The target is a bacterial hydrogenase maturation protease: MIAVVACGNPNRSDDGAGLAVLQLLKTRRLGQDPDVRLLDAGTDGMAAMFAARGCRTLIIIDACRSGSAPGAIFEVPGSELTQRYEPGLNLHDFRWDHALFAGKSIFREAFPDDIVVFLIEAKQFDLGLSLSDAVSGAVSKATDRIEGIVQIRLSCMSRG

The starting design is a 63-residue minibinder: SETVEELIKRIQDGVRNGMTLDELIKMVYKFLDDNGIYDEVIRKVYIMLLLWLVKKTKKEMAQ

Predicted complex (target, then binder):
């Protein structure tokens, strides 16, 4: 099972990039594959964690603001982003990056070892339903790249 | 000993059967003690999972 999890608030302009990628992936052949789980987690890191449990692969898609050019795409191994995190009791502050540590801690070997995080550099996060032109272009590119990654992972599962 | 998936089911069943949050918290602490889980950060992560499961299960019950 491969989990592809979109994160972010689509009411905040470029913060909808992850969902936009997910929606395009649903139109591809992998969107019908019983070994591929596509989930819109929104801002709920516990939902992301819960969806990933028992999967071999987790792909996370989110926006970022790092000072790079809008529309830049970063493909980061989940191991580079997994950090020990002490949660508060506020579920609203629990995001997907916290979910990496929590998932490993709770589910151990049942949590995916193969984790890839796609971050799309946002132009802005103002209220709005529209993506900027740069991020819109990046959504198409990220979709193609993620589809290729999923196909590789699916082919590795069939060899076993 | 009990697995995490068995704990999740017990929590959800407990919510459906009207267990209080205090009773559910005690259930989780007993599970953690019985499984030798003493790290305070990891124990807090399990409590966060409990809170999320309570909310999720109550939402499902309301539908």
């Amino acid at each position: 099972m491969i989990a592809v999890v979109a994160c972010g608030n689509p009411n905040r302009s470029d913060d909808g990039a992850g969902l936009a990628v997910l929606q395009l992936l649903k139109t591809r052949r992998l969107g019908q594959d019983p070994d591929v789980r596509l989930l819109d987690a929104g801002t709920d890191g516990m939902a992301a964690m819960f969806a990933a449990r028992g999967c071999r692969t987790l792909i996370i898609i989110d926006a970022c603001r790092s000072g790079s050019a809008p529309g830049a795409i970063f493909e980061v191994p989940g191991s580079e982003l997994t950090q020990r995190y002490e949660p508060g009791l506020n579920l609203h502050d629990f995001r997907w990056d916290h979910a990496l540590f929590a998932g490993k801690s709770i589910f151990r070997e049942a949590f995916p070892d193969d984790i890839v995080v796609f971050l799309i550099e946002a132009k802005q996060f103002d209220l709005g339903l529209s993506l900027s032109d740069a991020v819109s272009g990046a959504v198409s590119k990220a979709t193609d790249r993620i589809e290729g990654i999923v196909q590789i992972r699916l082919s590795c599962m069939s060899r076993g | 000993s009990e697995t995490v998936e068995e704990l999740i089911k017990r929590i959800q069943d407990g919510v459906r059967n009207g267990m209080t949050l205090d009773e559910l918290i005690k259930m989780v602490y007993k599970f953690l003690d019985d499984n030798g889980i003493y790290d305070e950060v990891i124990r807090k992560v399990y409590i966060m999972l409990l809170l999320w499961l309570v909310k999720k299960t109550k939402k499902e019950m309301a539908q």

The site combines a hydrophobic patch on the target's helices (M46, A47, F50, L91, F101, I106, F107) with loops carrying D44, R53 and the stretch from R84 to N90. The binder lays its third helix across this surface, with further contacts from its first helix and a loop. All structures and binding effects here are computed rather than measured, and may be mistaken. Each design mutates one binder residue in the best design so far.

W52I comes out far behind the starting design in the prediction. The binder's W52, in the third helix, hydrogen-bonds to target D44 and rests against M46, A47, F50 and L91. With isoleucine, the complex cannot be modelled reliably, plausibly because this smaller side chain has neither the broad ring nor a hydrogen-bond donor.

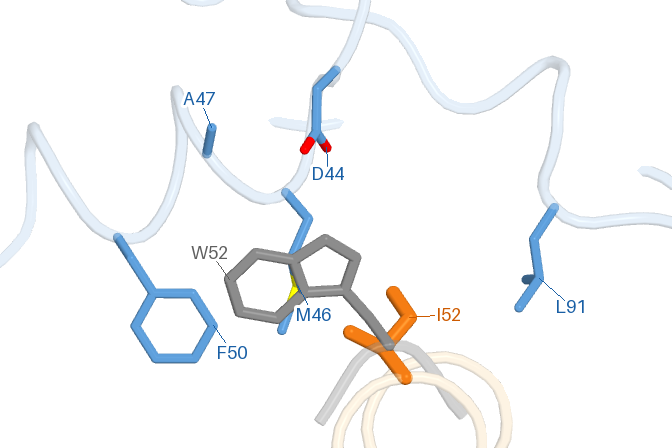
W52I beside target D44, M46, A47, F50 and L91, with the old side chain gray, the new one orange and target residues blue. These views use one predicted model apiece and draw its polar contacts as dashes; only those that persist from model to model count as bonds in the text.

L49A leaves the prediction about level. Leucine in this third-helix position contacts target M46 and I106, while alanine contacts M46 and F50, and binder I8 and L53 lose touch with F50. The leucine's bulk seems dispensable here, but the mutation is not kept.

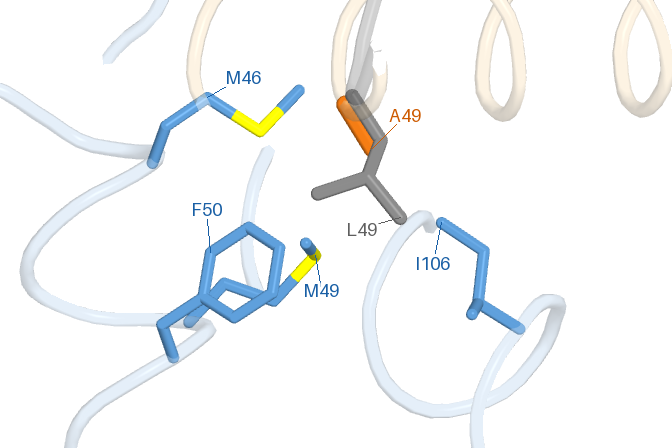
L49A with target M46, M49, F50 and I106.

With E5R, the design falls far behind in the prediction. E5, in the binder's first helix, forms a salt bridge with target R53. The mutant has no dependable placement on the target, and repulsion between the two arginines is a likely contributor.

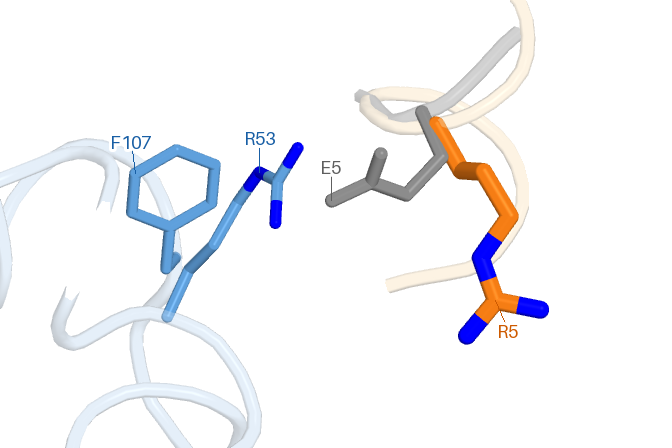
E5R with target R53 and F107.

L49F comes out roughly even in the prediction and is set aside. The ring keeps leucine's contacts and adds target M49, F50 and F107. Binder K56 also gains contact with F50, but I8 loses it, so gains and losses may cancel.

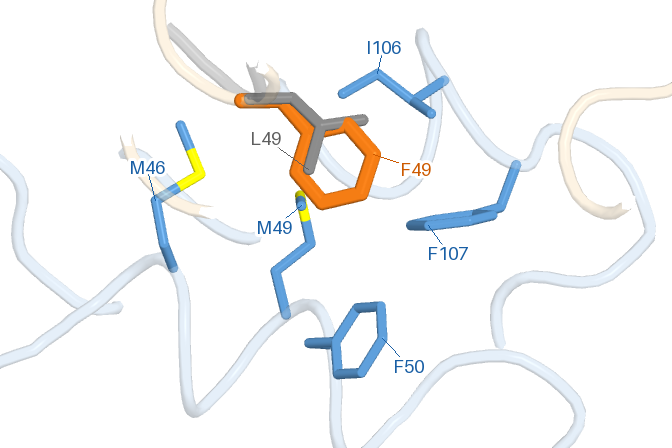
L49F with target M46, M49, F50, I106 and F107.

R10K makes little difference to the prediction and is not adopted. Neither side chain at this first-helix position makes lasting contact with the target, and the positive charge is preserved.

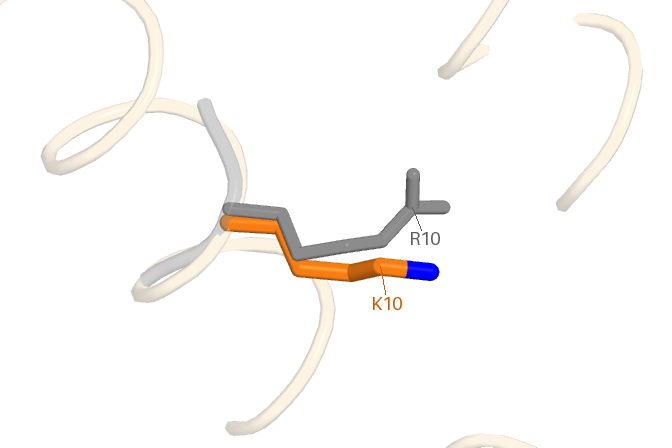
R10K, with no target residue close enough to be drawn.

V45N comes out ahead in the prediction and becomes the best design so far. In the binder's third helix, valine lies against target P87, F101, A102 and I106. Asparagine keeps P87 and A102, gives up the others, and hydrogen-bonds to the backbone of Y85. Satisfying a backbone group in the target's loop appears to be worth more than the lost hydrophobic contact. The designs that follow carry N45.

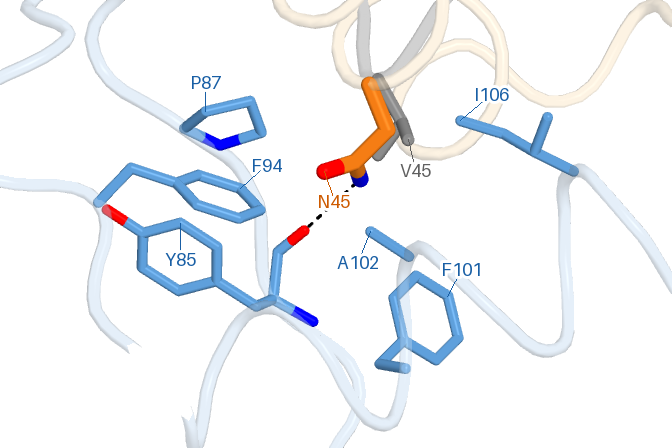
V45N with target Y85, P87, F94, F101, A102 and I106.

E40K is about level with the V45N design in the prediction, and is left out. E40, early in the binder's third helix, has no persistent partner on the target. Lysine only grazes target E86, probably too loosely for their opposite charges to matter.

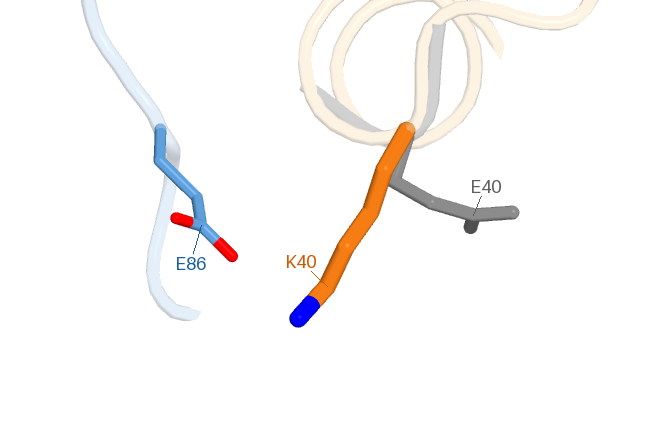
E40K with target E86.

The prediction puts V4Y behind. V4, in the first helix, sits against target I106 and F107. Tyrosine keeps F107 and reaches A110 but loses I106, while binder I8 loses F107. The larger ring may spoil the close fit of these neighboring side chains.

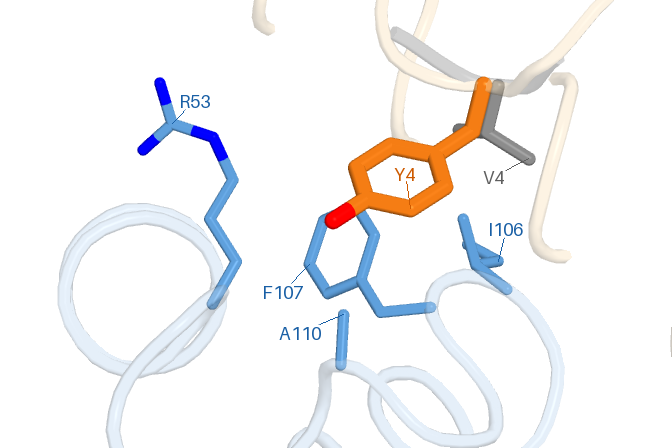
V4Y with target R53, I106, F107 and A110.

M48E lands far behind in the prediction. The binder's M48, midway along the third helix, nestles among target P87, L89, L91 and F94, whereas glutamate merely brushes M46 and H98. Farther off, binder D39 loses its salt bridge to target R84, and V41 loses R84 and E86. A charge probably suits this hydrophobic pocket too poorly to stay seated.

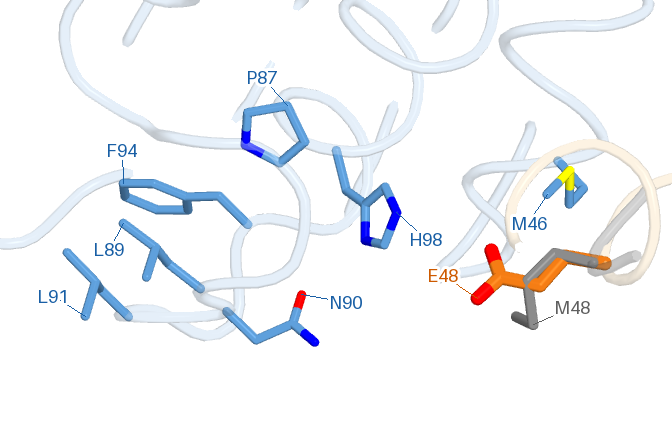
M48E with target M46, P87, L89, N90, L91, F94 and H98.

L49F, now made alongside N45, comes out behind in the prediction. Here leucine contacts only target I106, and phenylalanine again adds a wider spread, touching M46, M49, F50 and F107 too. This time binder I8 loses both F50 and F107, which may tip the balance. A mutation that is neutral in one background can be costly in another.

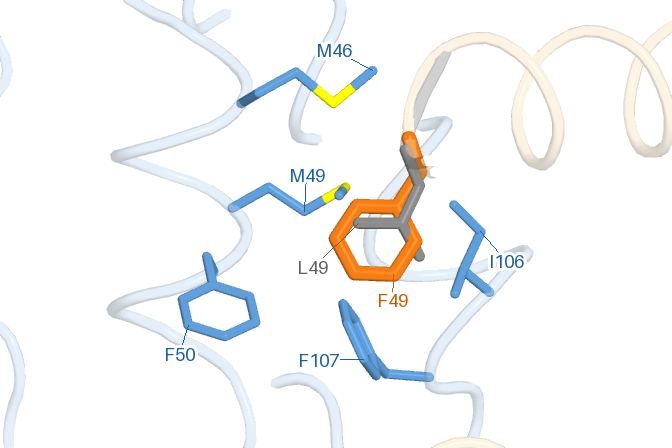
L49F in the N45 background, with target M46, M49, F50, I106 and F107.

D39E drops far behind in the prediction. This binder loop residue forms a salt bridge with target R84 whether it is aspartate or glutamate, but in the mutant N45 loses its hydrogen bond to the target's Y85 backbone. The extra methylene may shift how the binder meets that loop, even though the charge is unchanged.

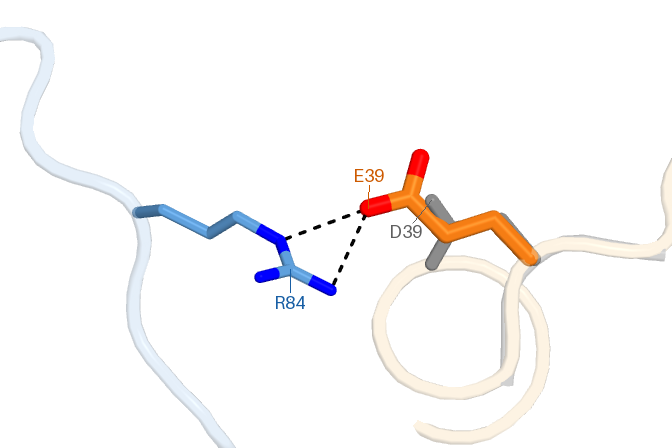
D39E with target R84.

For L49Y, the prediction is far behind the best design so far. Leucine's contact with target I106 gives way to a complex too uncertain to interpret. Since phenylalanine fares less badly, the added hydroxyl may be hard to accommodate in this hydrophobic patch.

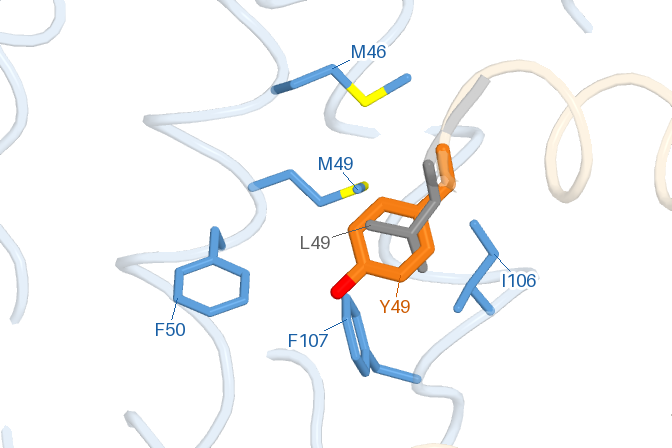
L49Y with target M46, M49, F50, I106 and F107.

L53Y also comes out far behind in the prediction. L53, in the binder's third helix, leans on target F50, and with tyrosine no trustworthy arrangement emerges. Crowding is possible, but there are no reliable contacts to confirm it.

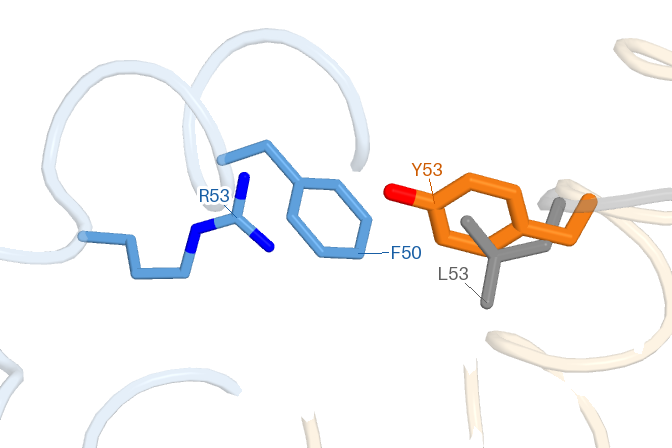
L53Y with target F50 and R53.

E5Q ends up far behind in the prediction. Glutamine is close to glutamate in size but cannot form the salt bridge with target R53, and the binder's position again becomes uncertain. Together with E5R, this suggests that the negative charge itself is needed, beyond simply avoiding repulsion.

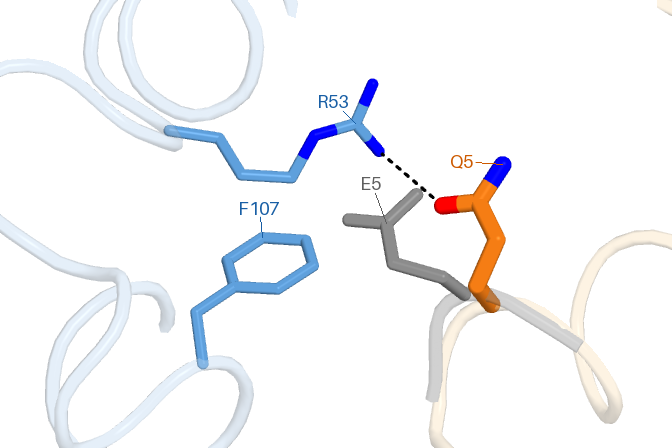
E5Q with target R53 and F107.

M48Q trails far behind in the prediction. Glutamine retains target P87 and L91 but loses L89 and F94, and binder W52 loses L91. Because a neutral amide fares badly just as glutamate does, the pocket seems to call for a nonpolar side chain.

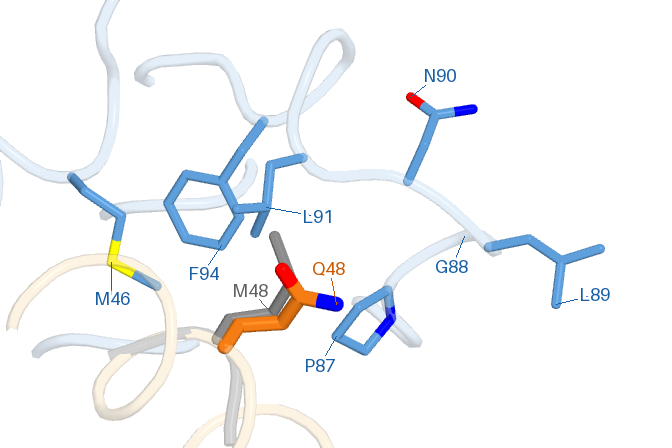
M48Q with target M46, P87, G88, L89, N90, L91 and F94.

K56Q moves ahead in the prediction and joins N45 in the best design so far. Lysine, late in the binder's third helix, only skims target F50, and glutamine makes no sustained contact with the target. The contacts do not explain the gain, though removing a charge near a hydrophobic patch might help.

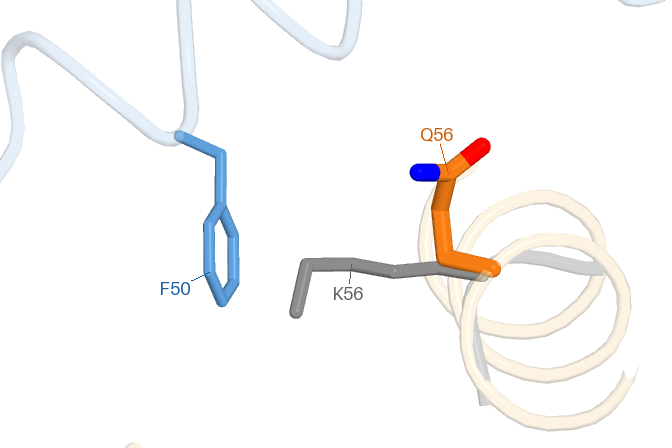
K56Q with target F50.

K44M comes out far behind this updated design in the prediction. K44, in the binder's third helix, lies along target E86 and P87 and forms a salt bridge with E86; methionine keeps only P87. Binder N45 also loses its hydrogen bond to Y85, and I47 loses L89. The salt bridge may help hold this whole target loop against the helix.

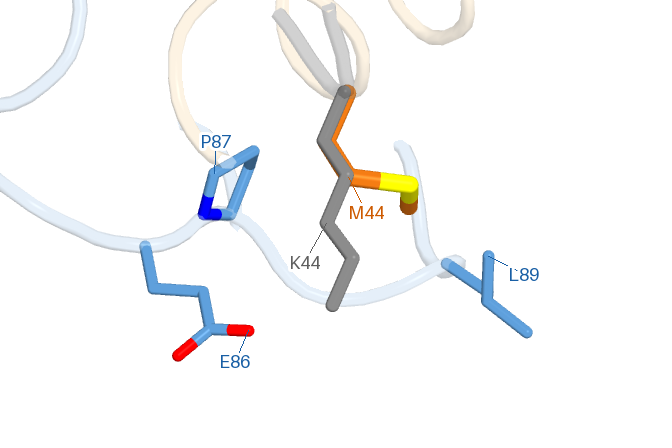
K44M with target E86, P87 and L89.

W52Y puts the design far behind in the prediction. Tyrosine still contacts target M46, A47 and F50, but loses L91 and the hydrogen bond to D44. Taken with W52I, this suggests that the site depends on tryptophan's size and the placement of its ring NH, which another aromatic residue need not reproduce.

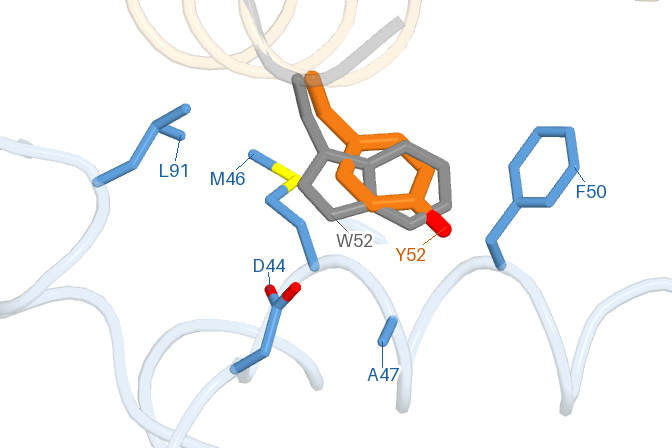
W52Y with target D44, M46, A47, F50 and L91.

The best design overall carries V45N and K56Q. It comes out far ahead of the start in the prediction, with a confidently modelled interface: SETVEELIKRIQDGVRNGMTLDELIKMVYKFLDDNGIYDEVIRKNYIMLLLWLVKQTKKEMAQ

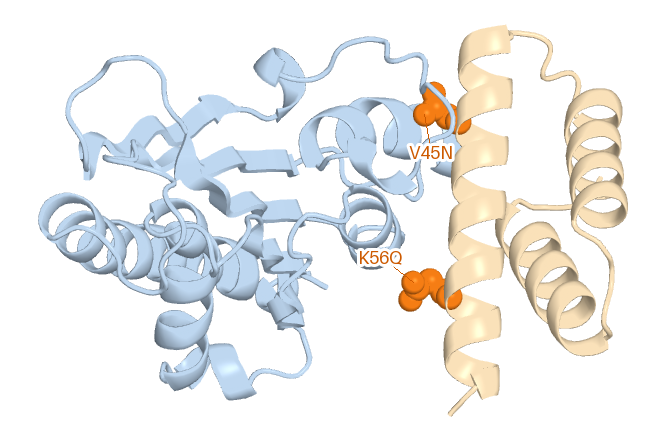
The whole final complex, with the target pale blue, the binder pale orange and the side chains that differ from the start as orange spheres.

Against this target, the predictions favor a hydrophobic center with well-placed polar partners around it. At the center, they favor tryptophan at binder position 52, spanning target M46, A47, F50 and L91 while bonding to D44, and nonpolar methionine at 48 in the pocket of P87, L89, L91 and F94. Aliphatic residues at binder positions 4, 49 and 53 suit the target's F50, I106 and F107, and 49 tolerates alanine in the starting design.

Around that center, the predictions favor glutamate at binder position 5 for target R53, aspartate at 39 for R84, lysine at 44 for E86, and asparagine at 45 for the Y85 backbone. Glutamine is preferred to lysine at 56, for reasons that remain unclear, while the mutations at 10 and 40 matter little. The changes to avoid are removing the charge at 5 or 44, lengthening the acid at 39, making 48 polar, replacing W52, and putting aromatic rings at 4, 49 or 53.